Designing a minibinder against a TetR family regulator

The starting design is a 91-residue minibinder that lays two helices against a TetR family transcriptional regulator from the Rhizobium/Agrobacterium group. All structures and binding outcomes here are computer predictions, and none has been measured.

Target: MGKEGVPAGRPAGERMARRPRRKAEETREDILSMAELLFRQRGFVAVSIADIASSLGMSPANVFKHFHSKVALVDAIAERHLGNATERFGSFDRNLPPKEQLLRFVLRLLDSHLNDIQENPYIFEMVLTTVQAKLEAGNRYRQRIEQQLEEIIREGVSTDHYKCSDPRRAAHTVADVLASVLHPVLIARDDKDTLVHRAEEIVCFVDTALQNSAC

Starting design: SEDEQEEKNRRIEQEFERQMMILLKLMRKVRKIINKLNKKIKKAKKDGDKKKAKKLKKILEKKKELYEKLLDAFAEVFKALDDFEKKAYSQ

The two are predicted to dock like this:
């Protein structure tokens, strides 16, 4: 009687909790990476969950197990895209006057947002949708912008350049005022020269207001 | 059956995605028109033709309003797809 061949599947006795947890994390990352590739090629509207699943050799139900909707998947990819503060915000030179720090920050962000539009229009459409539909990636990105503005304002207060009693609230207001030159919906409708000039005017106004405001 | 329910879900998802693609294509067309209007307004200002620039700016504002309405509609369809899929595929 011949012996059974090499068994297929997993060896008996392995701990199930450790294996399923590690495998689920690997599967989730595979889904994100494939989805991002396809979104960059065709845009997120044209790419179904079934397309992503087919490309990975898994069922659509298995993809939905990891991302309960197409929106959740889009939000996760947008977070990877928007989450790198170092590349989007640049570095600060704390030796510069607060006005110049504000201006460099705003122009760096404007350039970054315009680059999203020009380098990959499908990624821009995803970012635009993320912001308009108020997805978590957009909310967290707005919060990071406000946090950076708050840091600049607090530094200006510490050197007596600004008169501001509530830097966090001021940062929120400044972010609202800057929407016309940073918000994807608004900048998609204007030309770059107009946006740069407007950004310079807004920063000048904001800097003056912060010097003269008790907030 | 599960196969019949899965096929129904896919047809519903495809309808949402079809609506989103229609809106997206319209948004792309309107954005191109806005870009052309901005160039024409810039030229009219350079030429000193204030009457043409003002007329073009009025048209530009109507196109910006249309773009925003299309984007709002797109976001609403996207949220409705989210609601549907979460009900269909979550525990």

On the binder's first helix, M20, M21 and L24 gather around target V45, while E17, R28 and K42 form salt bridges with target K70, E125 and D193. On the second, L71, F74, A75 and F78 cover a largely nonpolar surface that includes target F44, V71, T129, A133 and V185. Binder K64, Y67 and E68 surround target R189, and at the other end D82, E85 and Y89 meet the stretch from target F64 to V71.

Each round makes its replacements in the binder and is compared with the best design so far.

Round 1. With D72->R, F78->R and D82->E, computed binding goes down sharply, and no reliable pose emerges. F78 had rested on target F44, V71, V74 and T129, a poor setting for a charge. That is a plausible cause, though D72 and D82 had also supplied hydrogen bonds, to target Q132 and S69.

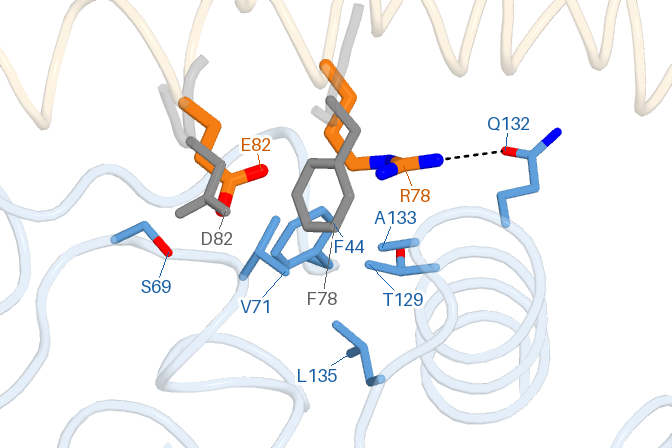
F78->R and D82->E near target F44, S69, V71 and T129, with old side chains gray, new ones orange and target residues blue. The close-ups each come from a single predicted structure, whose polar contacts are dashed; the description keeps to bonds found in a majority of the models.

Round 2. L71->W, F74->T and S90->Q leave computed binding about level. Threonine only grazes target T129, giving up the phenylalanine's contacts with F44 and V45, and Q90 leaves target H68. The tryptophan trades target Q132 for E125 and T129, so its bulk may make up for the missing ring. The starting design stays.

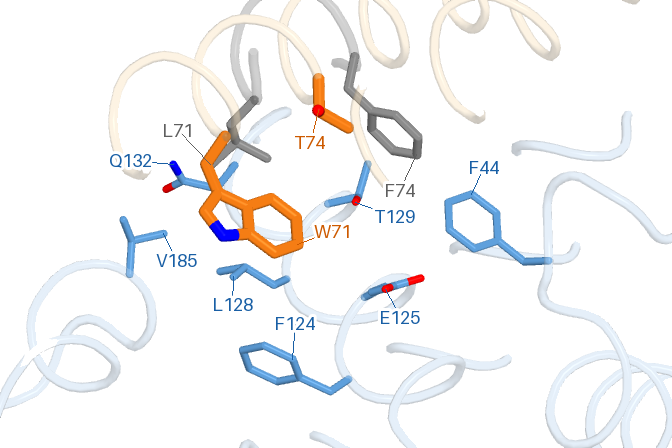
L71->W and F74->T with target F44, E125, L128, T129 and V185.

Round 3. After K42->Q, A75->R and E85->L, computed binding goes far down, and the binder cannot be placed with confidence. A75 had sat against target Q132 and A133, where arginine may not fit. The other replacements remove the charge that paired with target D193 and the group that hydrogen-bonded to the backbone of target K70.

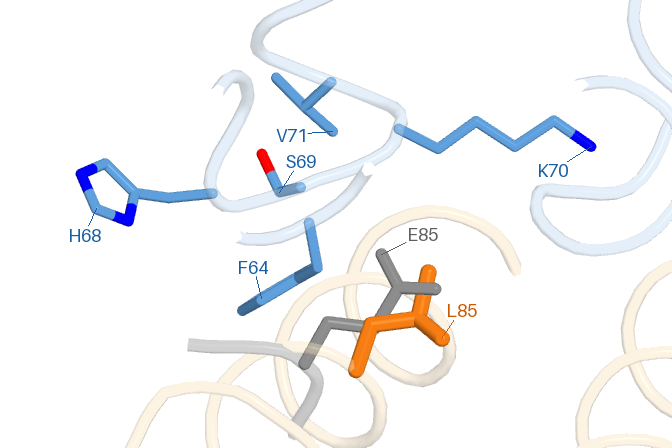
E85->L beside target F64, S69 and K70.

Round 4. Y67->E, D82->W and E85->Y send computed binding steeply down, leaving the pose uncertain. Y67 had lain against target R189. Large rings now replace both acids next to target S69, which could crowd that site and disrupt its hydrogen bonds.

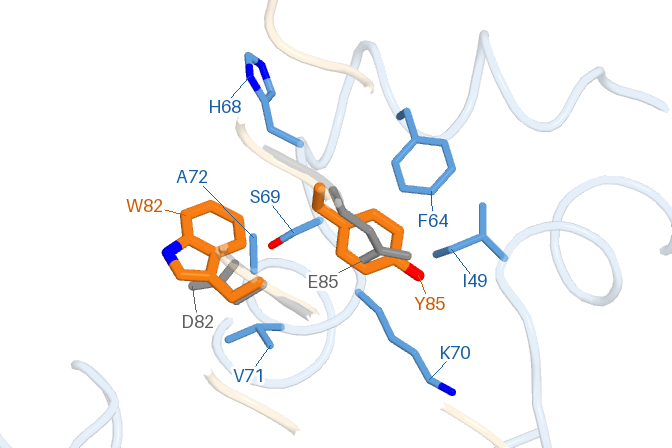
E85->Y and D82->W, laid onto the earlier design's pose, near target F64, S69, K70 and V71.

Round 5. Under N35->L, N38->A and D82->N, computed binding goes down a long way. Positions 35 and 38 touch the target only lightly, before and after. N82 still meets target V71 but loses the hydrogen bond to S69, and binder E85 slips off target F64 and S69. The trouble may lie at that end, although these shifts seem small for such a drop.

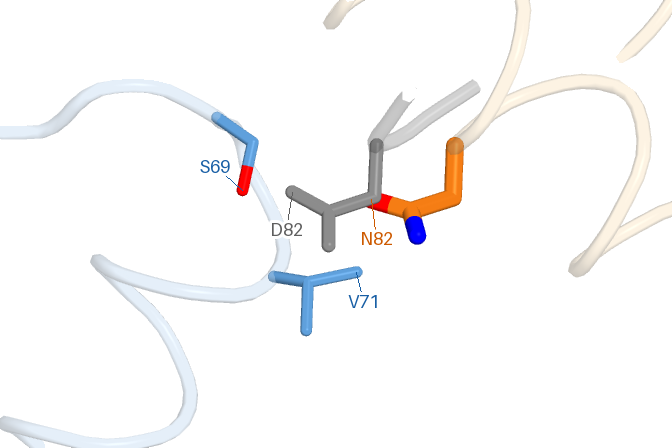
D82->N with target S69 and V71.

Round 6. R28->K is made alone, and computed binding goes down. Lysine keeps the salt bridge to target E125, so the contacts do not explain the loss. Arginine's broad, flat tip may engage the carboxylate better than a single amine does.

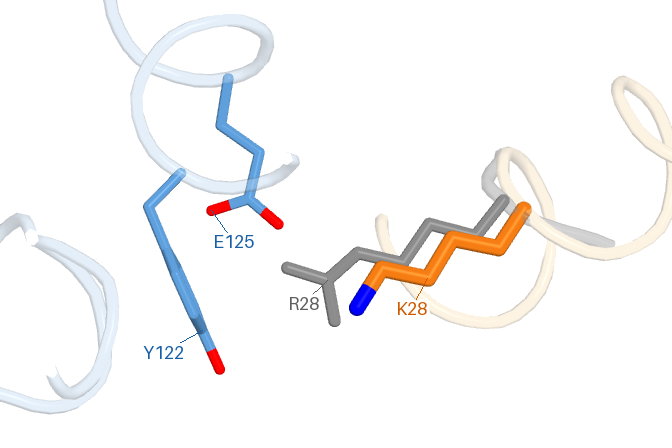
R28->K near target Y122 and E125.

Round 7. K79->L is made alone, and computed binding goes up. Both side chains lie against target A133, but leucine probably suits that nonpolar neighbor better than a lysine with no salt-bridge partner on the target. L79 is carried forward in the best design so far.

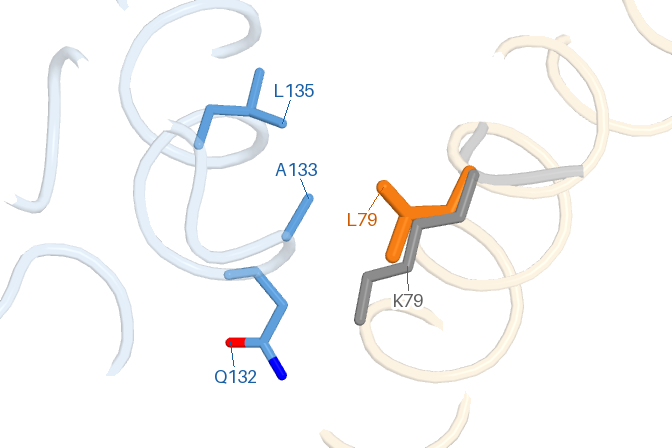
K79->L beside target Q132, A133 and L135.

Round 8. With M20->F, R28->L and K64->Y, computed binding goes down heavily, and no dependable pose remains. The charges that paired with target E125 and D190 are both gone, and a rigid ring replaces the flexible methionine on target V45. Round 6 makes R28 a suspect, but the effects cannot be separated.

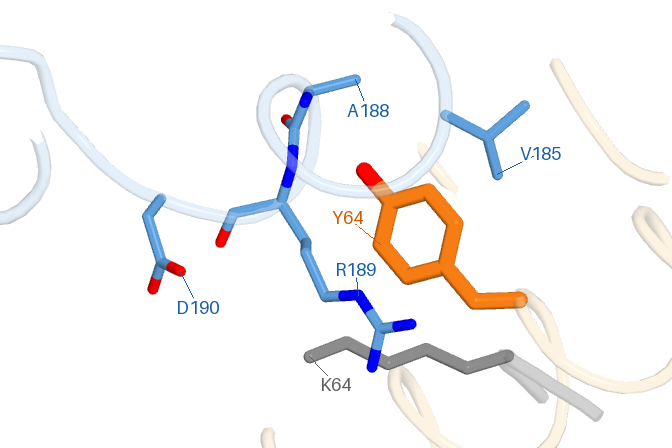
K64->Y near target V185, A188, R189 and D190.

Round 9. R10->I, L71->S and Y89->E bring computed binding down. Serine gains a hydrogen bond to target Q132 but gives up leucine's packing on L128 and V185, probably a poor exchange. E89 still meets target F64, while binder E85 and S90 lose touch with target F64 and H68, respectively. Position 10 has no lasting contact either way.

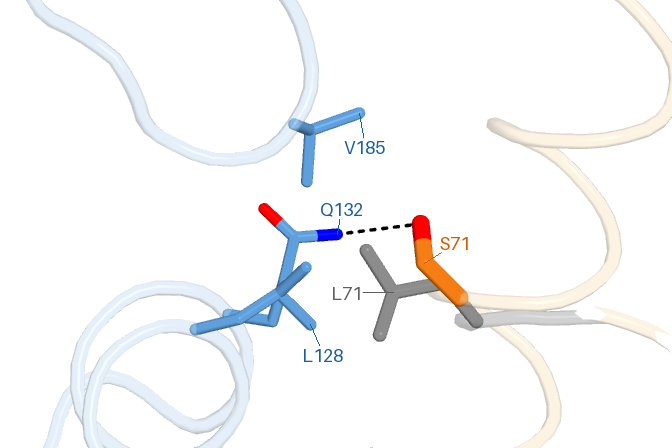
L71->S with target L128, Q132 and V185.

Round 10. R10->E, K42->M and F74->W take computed binding far down, without a trustworthy pose. Tryptophan may be too large for the space F74 filled among target F44, V45 and T129. Methionine also cannot keep the salt bridge to target D193.

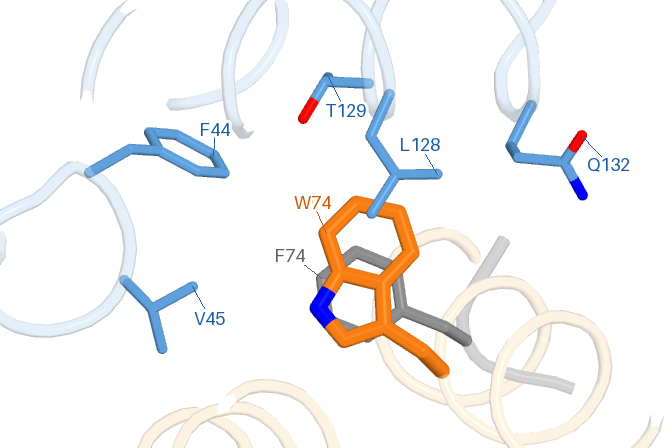
F74->W among target F44, V45, L128 and T129.

Round 11. With R31->L, D72->S and D82->G, computed binding goes up. Position 31 moves from target F124 to a light touch on A188. S72 and G82 only brush the target, giving up the hydrogen bonds to Q132 and S69, so the contacts do not account for the gain. Shedding charged groups that are costly to bury may help. All three replacements are carried forward.

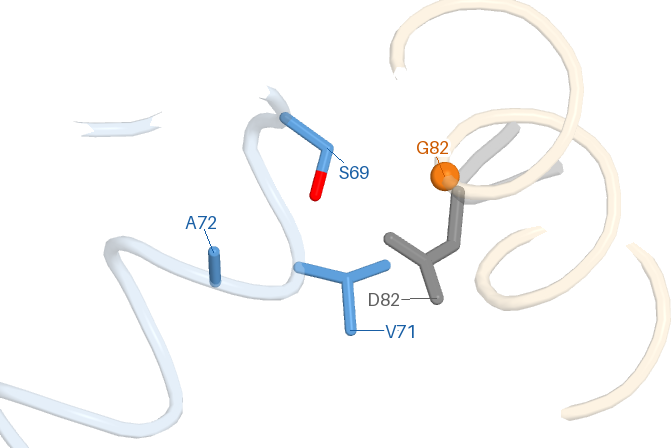
D82->G next to target S69, V71 and A72.

Round 12. Computed binding goes down with E17->Q, L31->I and L81->I. Q17 exchanges the salt bridge to target K70 for hydrogen bonds to the backbone of V45 and A46, and I81 loses leucine's packing on that same lysine. I31 remains only loosely in contact. A weaker hold on target K70 is a reasonable explanation.

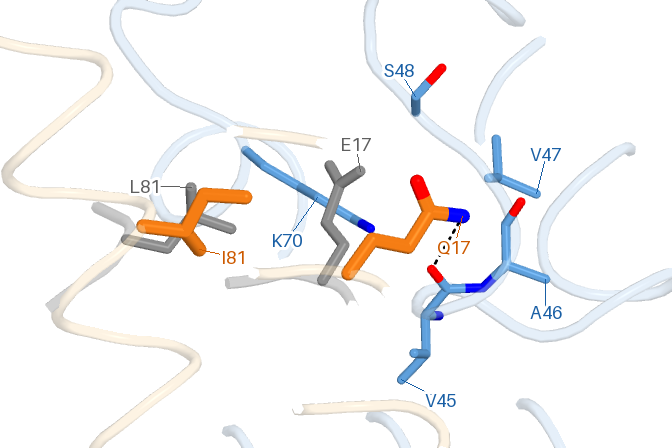
E17->Q and L81->I around target V45, A46 and K70.

Round 13. Following N38->H, I59->E and Y67->F, computed binding goes up. Histidine keeps the hydrogen bond that N38 now makes to the backbone of target R189, adds one to the backbone of D191, and lies against D190 and D191. F67 stays on target R189, and position 59 stays off the interface. Binder L31 also settles onto target R189, and binder N35 bonds to target K192. The closer fit to this loop probably helps, and all three replacements are kept.

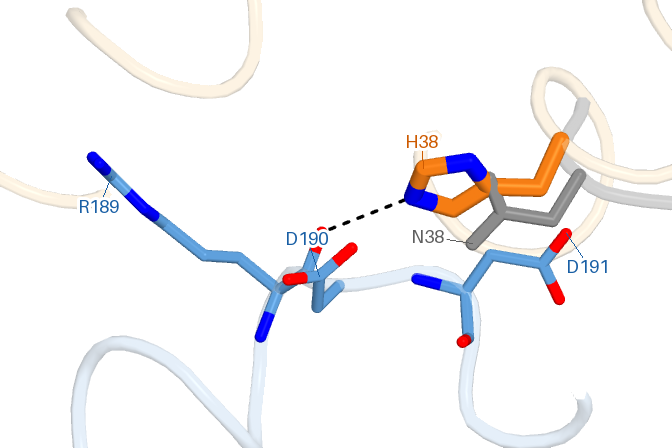
N38->H with target R189, D190 and D191.

Round 14. L24->Y, E68->D and L71->H move computed binding down. Y24 adds a hydrogen bond to target E125, but the salt bridges from binder R28 to target E125 and from binder E17 to target K70 disappear. D68 still pairs with target R189 without packing against it, and H71 leaves target V185 for L128. The new polar contacts apparently do not repay these losses.

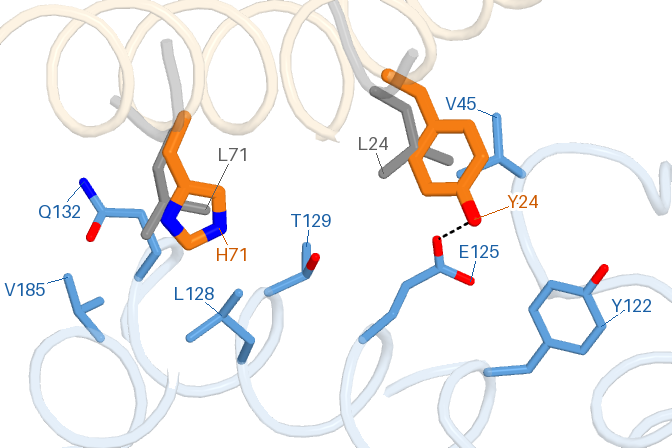
L71->H and L24->Y near target V45, E125, L128, Q132 and V185.

Round 15. With R10->P, L71->M and L79->P, computed binding goes down sharply, and the pose becomes unreliable. Both prolines fall within helices, which they tend to break, and one removes the leucine on target A133. They are likelier causes than the mild change to methionine beside target Q132 and V185.

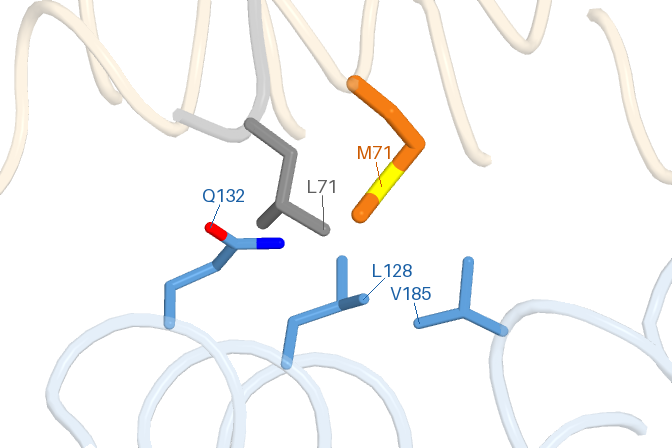
L71->M with target L128, Q132 and V185.

Round 16. L24->V, L31->N and E85->G drive computed binding far down. V24 loses target V45 and only grazes E125, while N31 retains just a trace of leucine's contact with target A188 and R189. G85 gives up target F64, S69 and the K70 backbone, and binder N35 and H38 lose hydrogen bonds to target K192 and D191. The interface appears to loosen at both ends and in the middle.

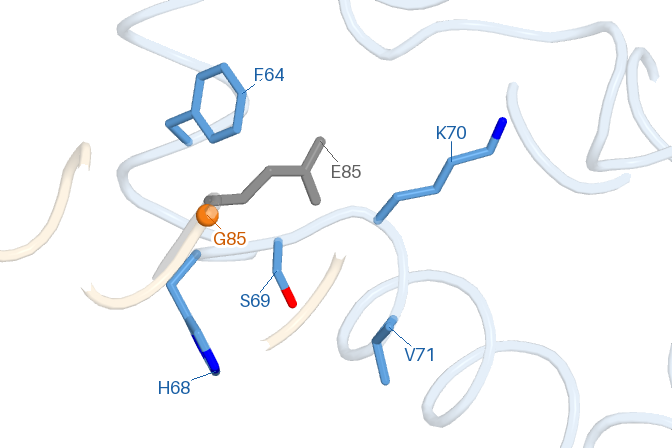
E85->G near target F64, H68, S69 and K70.

The best design overall comes from round 13 and carries R31->L, N38->H, I59->E, Y67->F, D72->S, K79->L and D82->G. Its computed binding is far above that of the start, and its interface is predicted with confidence.

Final design: SEDEQEEKNRRIEQEFERQMMILLKLMRKVLKIINKLHKKIKKAKKDGDKKKAKKLKKELEKKKELFEKLLSAFAEVFLALGDFEKKAYSQ

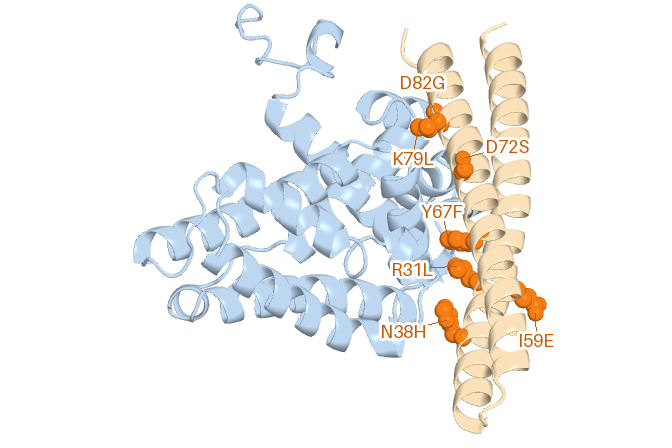
The final complex, with the target pale blue, the binder pale orange and side chains that differ from the start as orange spheres.

The predictions favor a nonpolar center: binder M20, M21 and L24 around target V45, F74 and F78 on target F44 and T129, and L71 on target V185. Beside target A133, they favor a small residue at 75 and leucine over lysine at 79. Position 74 tolerates threonine when 71 is tryptophan.

Around that center, they favor arginine over lysine at binder 28 for target E125, and retain binder E17 and L81 on target K70, with E85 at its backbone. Near target R189 to D193, the preferred binder has L31, H38, K42, F67 and E68, combining packing, backbone hydrogen bonds and complementary charges. The hydrogen bonds from binder D72 and D82 appear dispensable, since serine and glycine serve there in the best design.

The predictions argue against arginine at binder 75 or 78, tryptophan at 74, small or polar residues at 71, anything larger than aspartate at 82, loss of E85, and prolines within the helices. Only the preferences at 28 and for leucine at 79 rest on isolated replacements; the others are inferred from contacts and combined changes.